A nanobody against F(420)H(2) dehydrogenase subunit O

The surface that this nanobody covers on F(420)H(2) dehydrogenase subunit O, from Methanosarcina mazei, combines helices bearing nonpolar and aromatic side chains with strands bearing arginine, lysine, threonine and glycine. All structures and effects on binding described here are computational predictions, not measurements.

Target sequence: MTDCDLCGKGIPTVIPVRTYPPLLRFAYPEGVWKGLCETCLDSAQKTYLEVNRNHTSCRRGKCSLCGSKTGVFSVELQIPDFSKGIVRKDVDVCYRCLKLVDEAYIRYKREQIEQDHEQGRIHGHEHVHPH

Starting nanobody: QVQLVESGGGLVQPGGSLRLSCAASGFSISTSFGAIVGWFRQAPGQGLEAVAAIEADDGDTYYADSVKGRFTISRDNSKNTLYLQMNSLRAEDTAVYYCAASLVDESNYYGRKTYWGQGTLVTVSS

Numbering is sequential along each chain and follows no antibody scheme. Each candidate is built on the best design so far, called the reference, and compared with it.

1. The change F33L shrinks a binder CDR1 residue that rests against target R60, G61, K69 and T70. This candidate's predicted binding is far weaker than that of the reference. No reliable pose emerges, which suggests that leucine cannot replace a broad aromatic face on these strands. F33 stays.

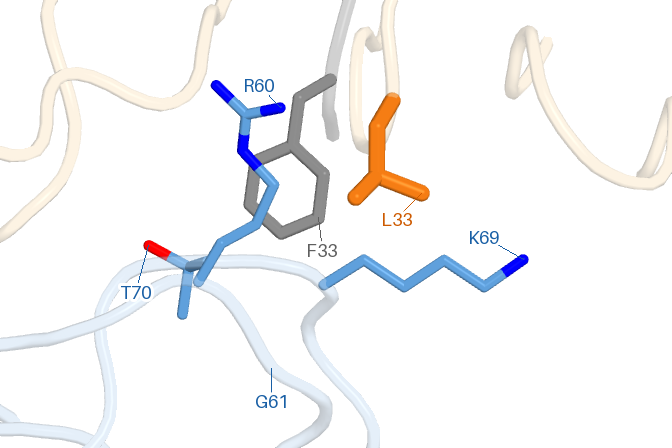
F33L beside target R60, G61, K69 and T70, with the old side chain gray, the new one orange and target residues blue. Here and below, any dashes link polar atoms that lie close in one sampled model; the text counts only contacts that most of the models share.

2. D58G removes a CDR2 carboxylate that forms a salt bridge with target K69. The modelled interaction is essentially undisturbed, and the change is not kept. Glycine only grazes K69, but binder D57 gains a backbone hydrogen bond to that lysine, which may compensate.

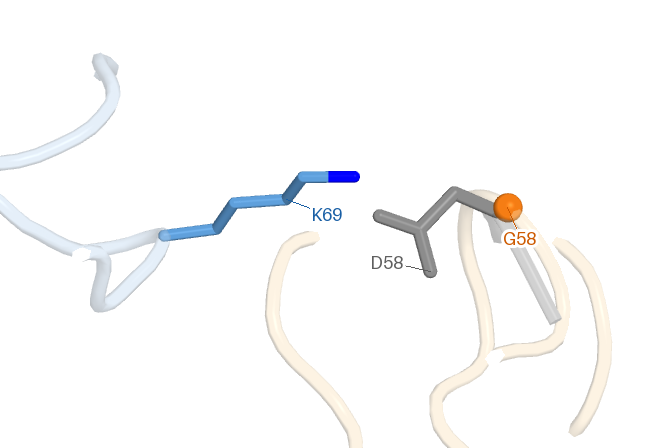
D58G beside target K69.

3. G34Y puts a large ring on a CDR1 glycine that scarcely reaches target K69. In predicted binding, the candidate falls far short of the reference and is dropped. The binder can no longer be placed with confidence, probably because the loop lacks room for the ring or needs glycine's backbone freedom.

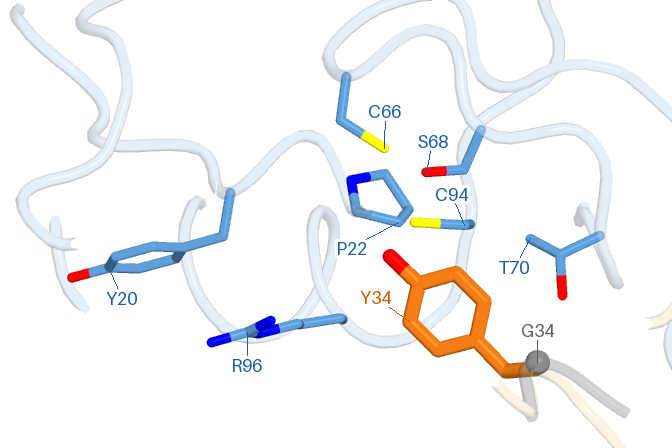
G34Y, with the old binder laid onto the new pose, among target Y20, P22, C66, S68, T70, C94 and R96.

4. A53I enlarges a CDR2 residue lying against target F26. The calculation suggests slightly better binding, and the candidate becomes the reference. Isoleucine reaches target L23 as well as F26, although binder I36 loses contact with target P22. The branched hydrocarbon probably covers this nonpolar helical patch more fully than a methyl group does.

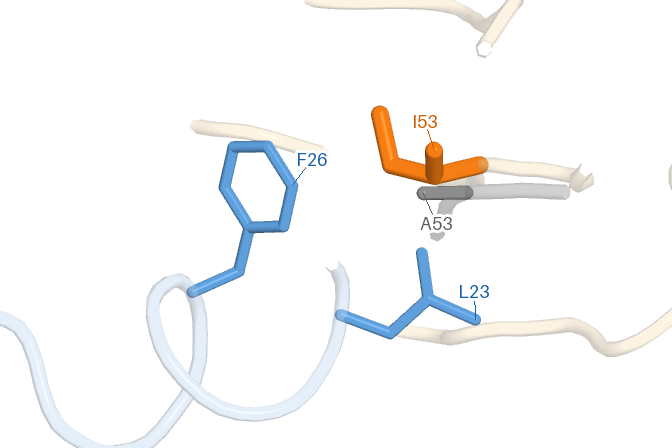
A53I beside target L23 and F26.

5. Y109V replaces a CDR3 tyrosine that leans on target F73 and Y95. Predicted binding is stronger than that of the reference, and the change is carried forward. Valine retains the Y95 contact. Binder E106 trades its salt bridge with target R60 for a hydrogen bond to that residue's backbone and contact with target R59. Binder R112 settles against target T70, while binder F33 leaves T70 and binder D58 loses its bridge to target K69. The smaller side chain may let CDR3 sit better along the strands.

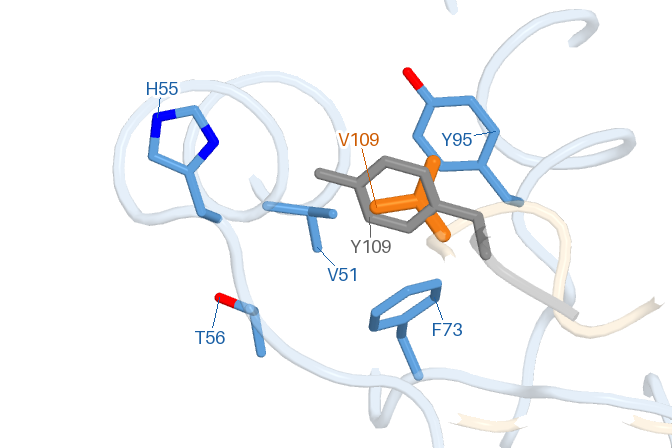
Y109V beside target V51, H55, T56, F73 and Y95.

6. F33W widens the binder ring that covers target R60, G61 and K69. The change leaves the computed interaction about the same and is not adopted. Tryptophan covers the same residues, so either aromatic seems to suit the site. Binder Y110 gains a backbone hydrogen bond to target T70, while binder E106 loses contact with target R59.

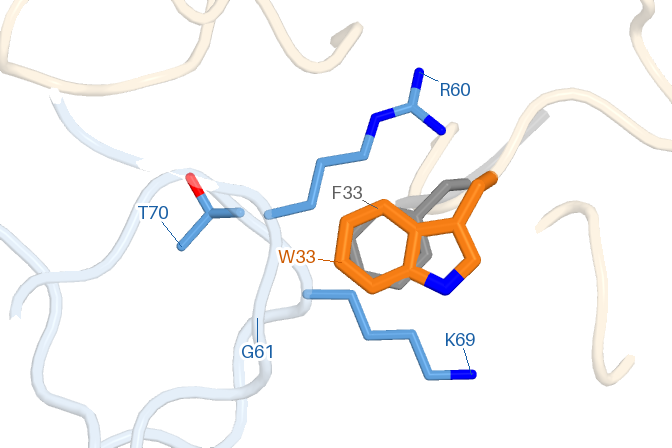
F33W beside target R60, G61, K69 and T70.

7. D57Q neutralizes a CDR2 residue salt-bridged to target K69. The candidate's predicted binding parallels that of the reference, which stands. Glutamine hydrogen-bonds to K69 and binder D58 resumes its salt bridge, though binder F40 parts from target F26. The neighbouring acids appear able to substitute for each other.

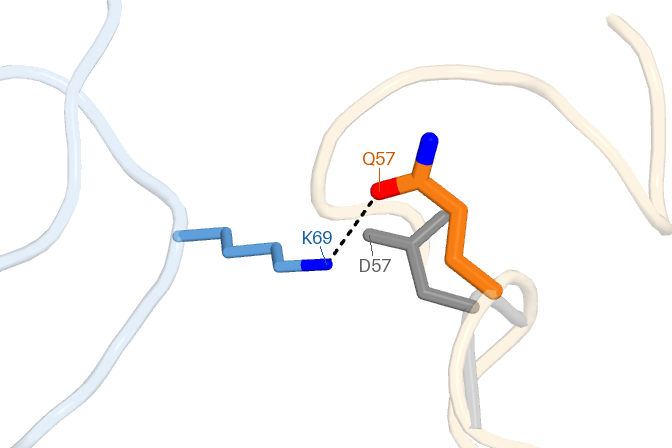
D57Q beside target K69.

8. V104P alters a CDR3 valine seated on target T70. The prediction points to far poorer binding, so valine stays. Proline still meets T70, binder G111 gains backbone hydrogen bonds to target T70 and G71, and binder D58 pairs with target K69, while binder E106 leaves target R59. These contacts do not explain the drop; proline may strain the loop.

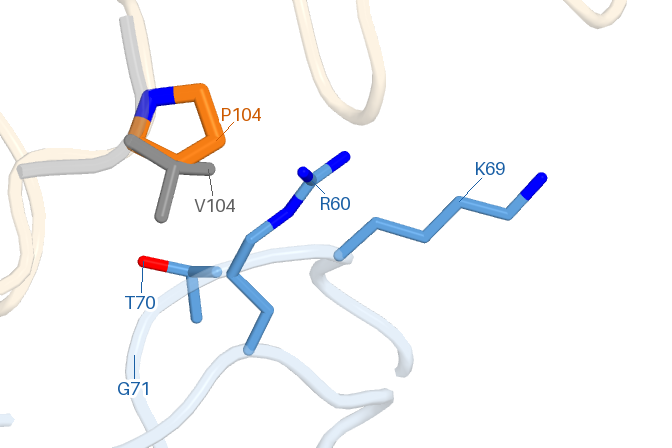
V104P beside target R60, K69, T70 and G71.

9. G34W places the largest side chain on the binder glycine that brushes target K69. Binding is computed to be far weaker than that of the reference, and glycine is retained. As with tyrosine, no dependable pose results, again suggesting a need for little bulk or a flexible backbone.

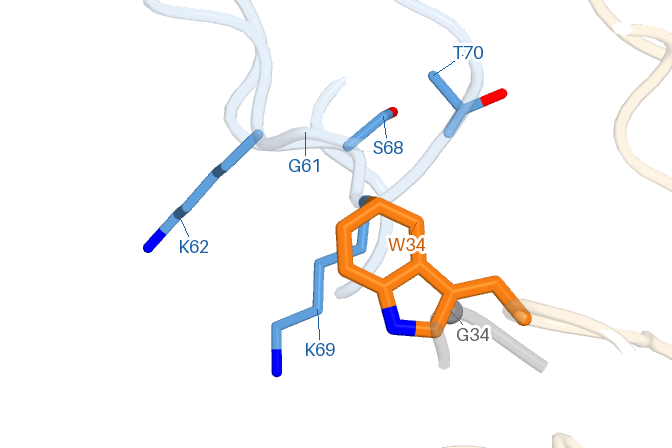
G34W beside target G61, K62, S68, K69 and T70.

10. F33W and D60S are made together. Binder F33 lies on target R60, G61 and K69, and binder D60, in CDR2, just skims target L23. The pair slightly reinforces the modelled interaction, and both changes enter the reference. Each position keeps its contacts, and binder Y110 gains a backbone hydrogen bond to target T70. Since F33W alone is neutral, D60S may tip the balance, by itself or with tryptophan, although its contacts do not show how.

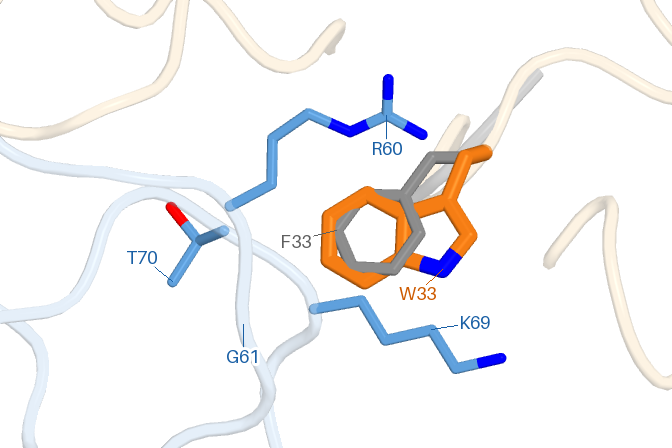
F33W, one of the paired changes, beside target R60, G61, K69 and T70.

11. V104S makes the binder residue on target T70 small and polar. The candidate greatly underperforms the reference in predicted binding and is set aside. Serine hydrogen-bonds to the backbone of target K69, but the pose shifts. Binder W33 and I36 gain contacts, while binder A50, I53 and Y62 all lose target F26. Taken with the proline result, this suggests that valine's branched, nonpolar shape helps to seat CDR3.

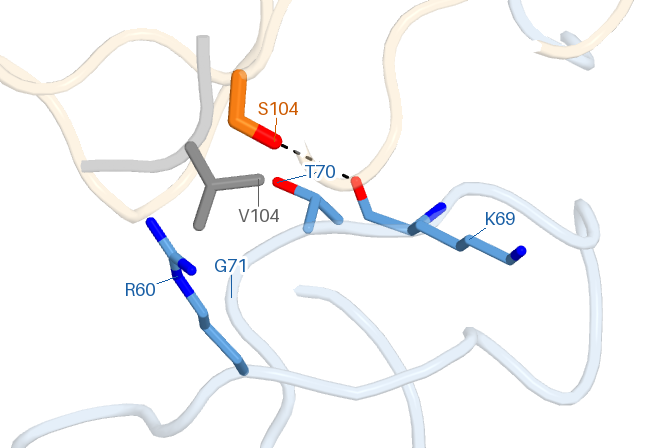
V104S beside target R60, K69, T70 and G71.

12. S60M lengthens a binder residue in marginal contact with target L23. The calculation suggests roughly unchanged binding, and serine remains. Methionine also only skims L23, so this position seems to offer little nonpolar surface to bury. Binder D58 regains its bridge to target K69, and binder F40 loses target F26.

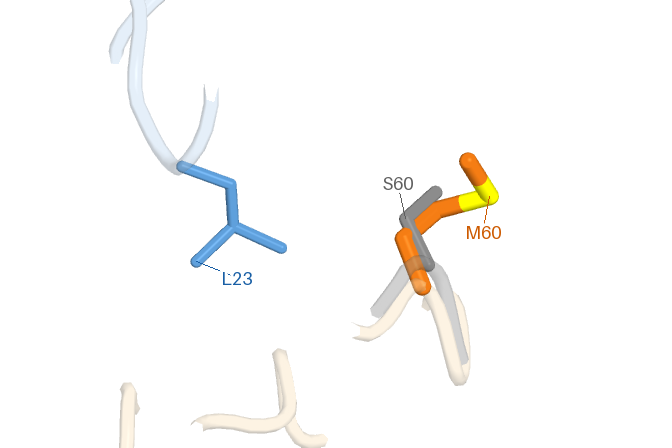
S60M beside target L23.

13. E55V and R112T come as a pair. Binder E55, in CDR2, rests on target L23, while binder R112, in CDR3, lies against target T70 and hydrogen-bonds to the backbone of target K69. Predicted binding is weaker than that of the reference, and neither change is kept. Valine still meets L23, but threonine loses the hydrogen bond and hardly reaches T70. Binder A50, I53 and V104 also lose contacts, while W33 and I36 gain some. The loss of arginine's reach is a plausible cause, but the two effects cannot be separated.

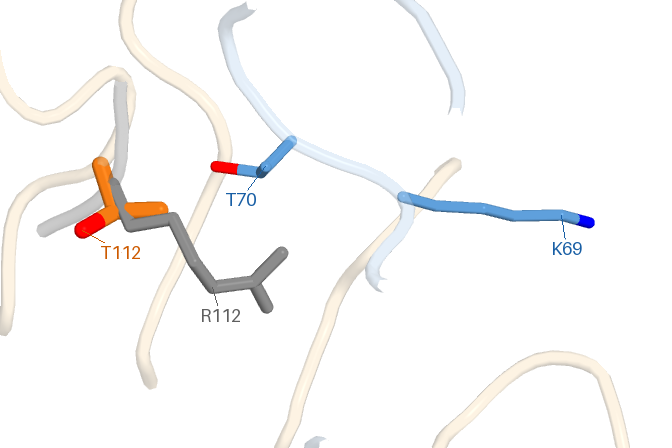
R112T beside target K69 and T70.

14. I53A restores alanine at the binder position spanning target L23 and F26. The change undermines the modelled interaction, so isoleucine stays. Alanine loses F26 and only grazes L23. Among other adjustments, binder F40, Y62 and V104 part from target F26, A27 and T70, respectively. As in candidate 4, nonpolar bulk here appears to help.

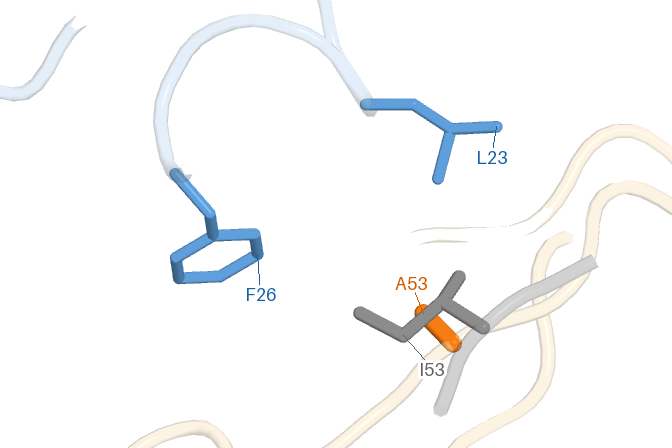
I53A beside target L23 and F26.

15. G111L adds a side chain to a CDR3 glycine lightly touching target C58, T70 and G71. The candidate's predicted binding trails far behind that of the reference, which is retained. Leucine makes only slight contact with T70, and the pose shifts much as with V104S, taking binder A50, I53 and Y62 off target F26. The loop probably passes too close to the target to accommodate leucine.

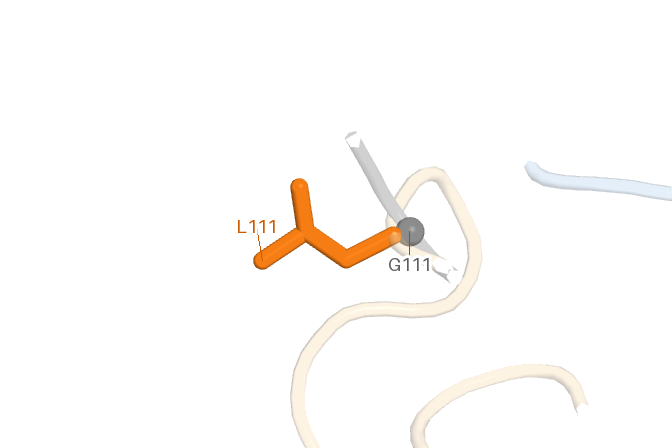
G111L, with the old binder laid onto the new pose.

The best design overall is candidate 10, which carries F33W, A53I, D60S and Y109V. It is predicted to bind far better than the starting nanobody, and its interface is modelled with moderate confidence.

Final nanobody: QVQLVESGGGLVQPGGSLRLSCAASGFSISTSWGAIVGWFRQAPGQGLEAVAIIEADDGSTYYADSVKGRFTISRDNSKNTLYLQMNSLRAEDTAVYYCAASLVDESNVYGRKTYWGQGTLVTVSS

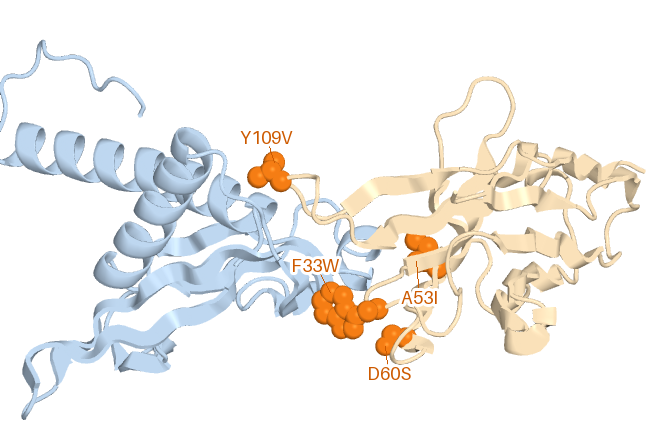
The final complex, with the target pale blue, the binder pale orange and the side chains that differ from the start as orange spheres.

On the target's helical patch of L23, F26 and A27, the predictions favor close nonpolar packing, with isoleucine preferred to alanine at binder position 53 and support from binder F40, A50, E55 and Y62. Over target R60, G61 and K69, they favor an aromatic residue at binder position 33, either phenylalanine or tryptophan. Near target F73 and Y95 they prefer less bulk, with valine outdoing tyrosine at binder position 109.

Along the target's strands, the favored CDR3 keeps valine at 104 and glycine at 111, while binder E106, Y110 and R112 supply hydrogen bonds. Binder positions 57, 58 and 60 are more forgiving, and either acid near target K69 can be replaced singly. The predictions argue against leucine at binder position 33, bulky replacements for glycines 34 and 111, proline or serine at 104, and the pairing of E55V with R112T.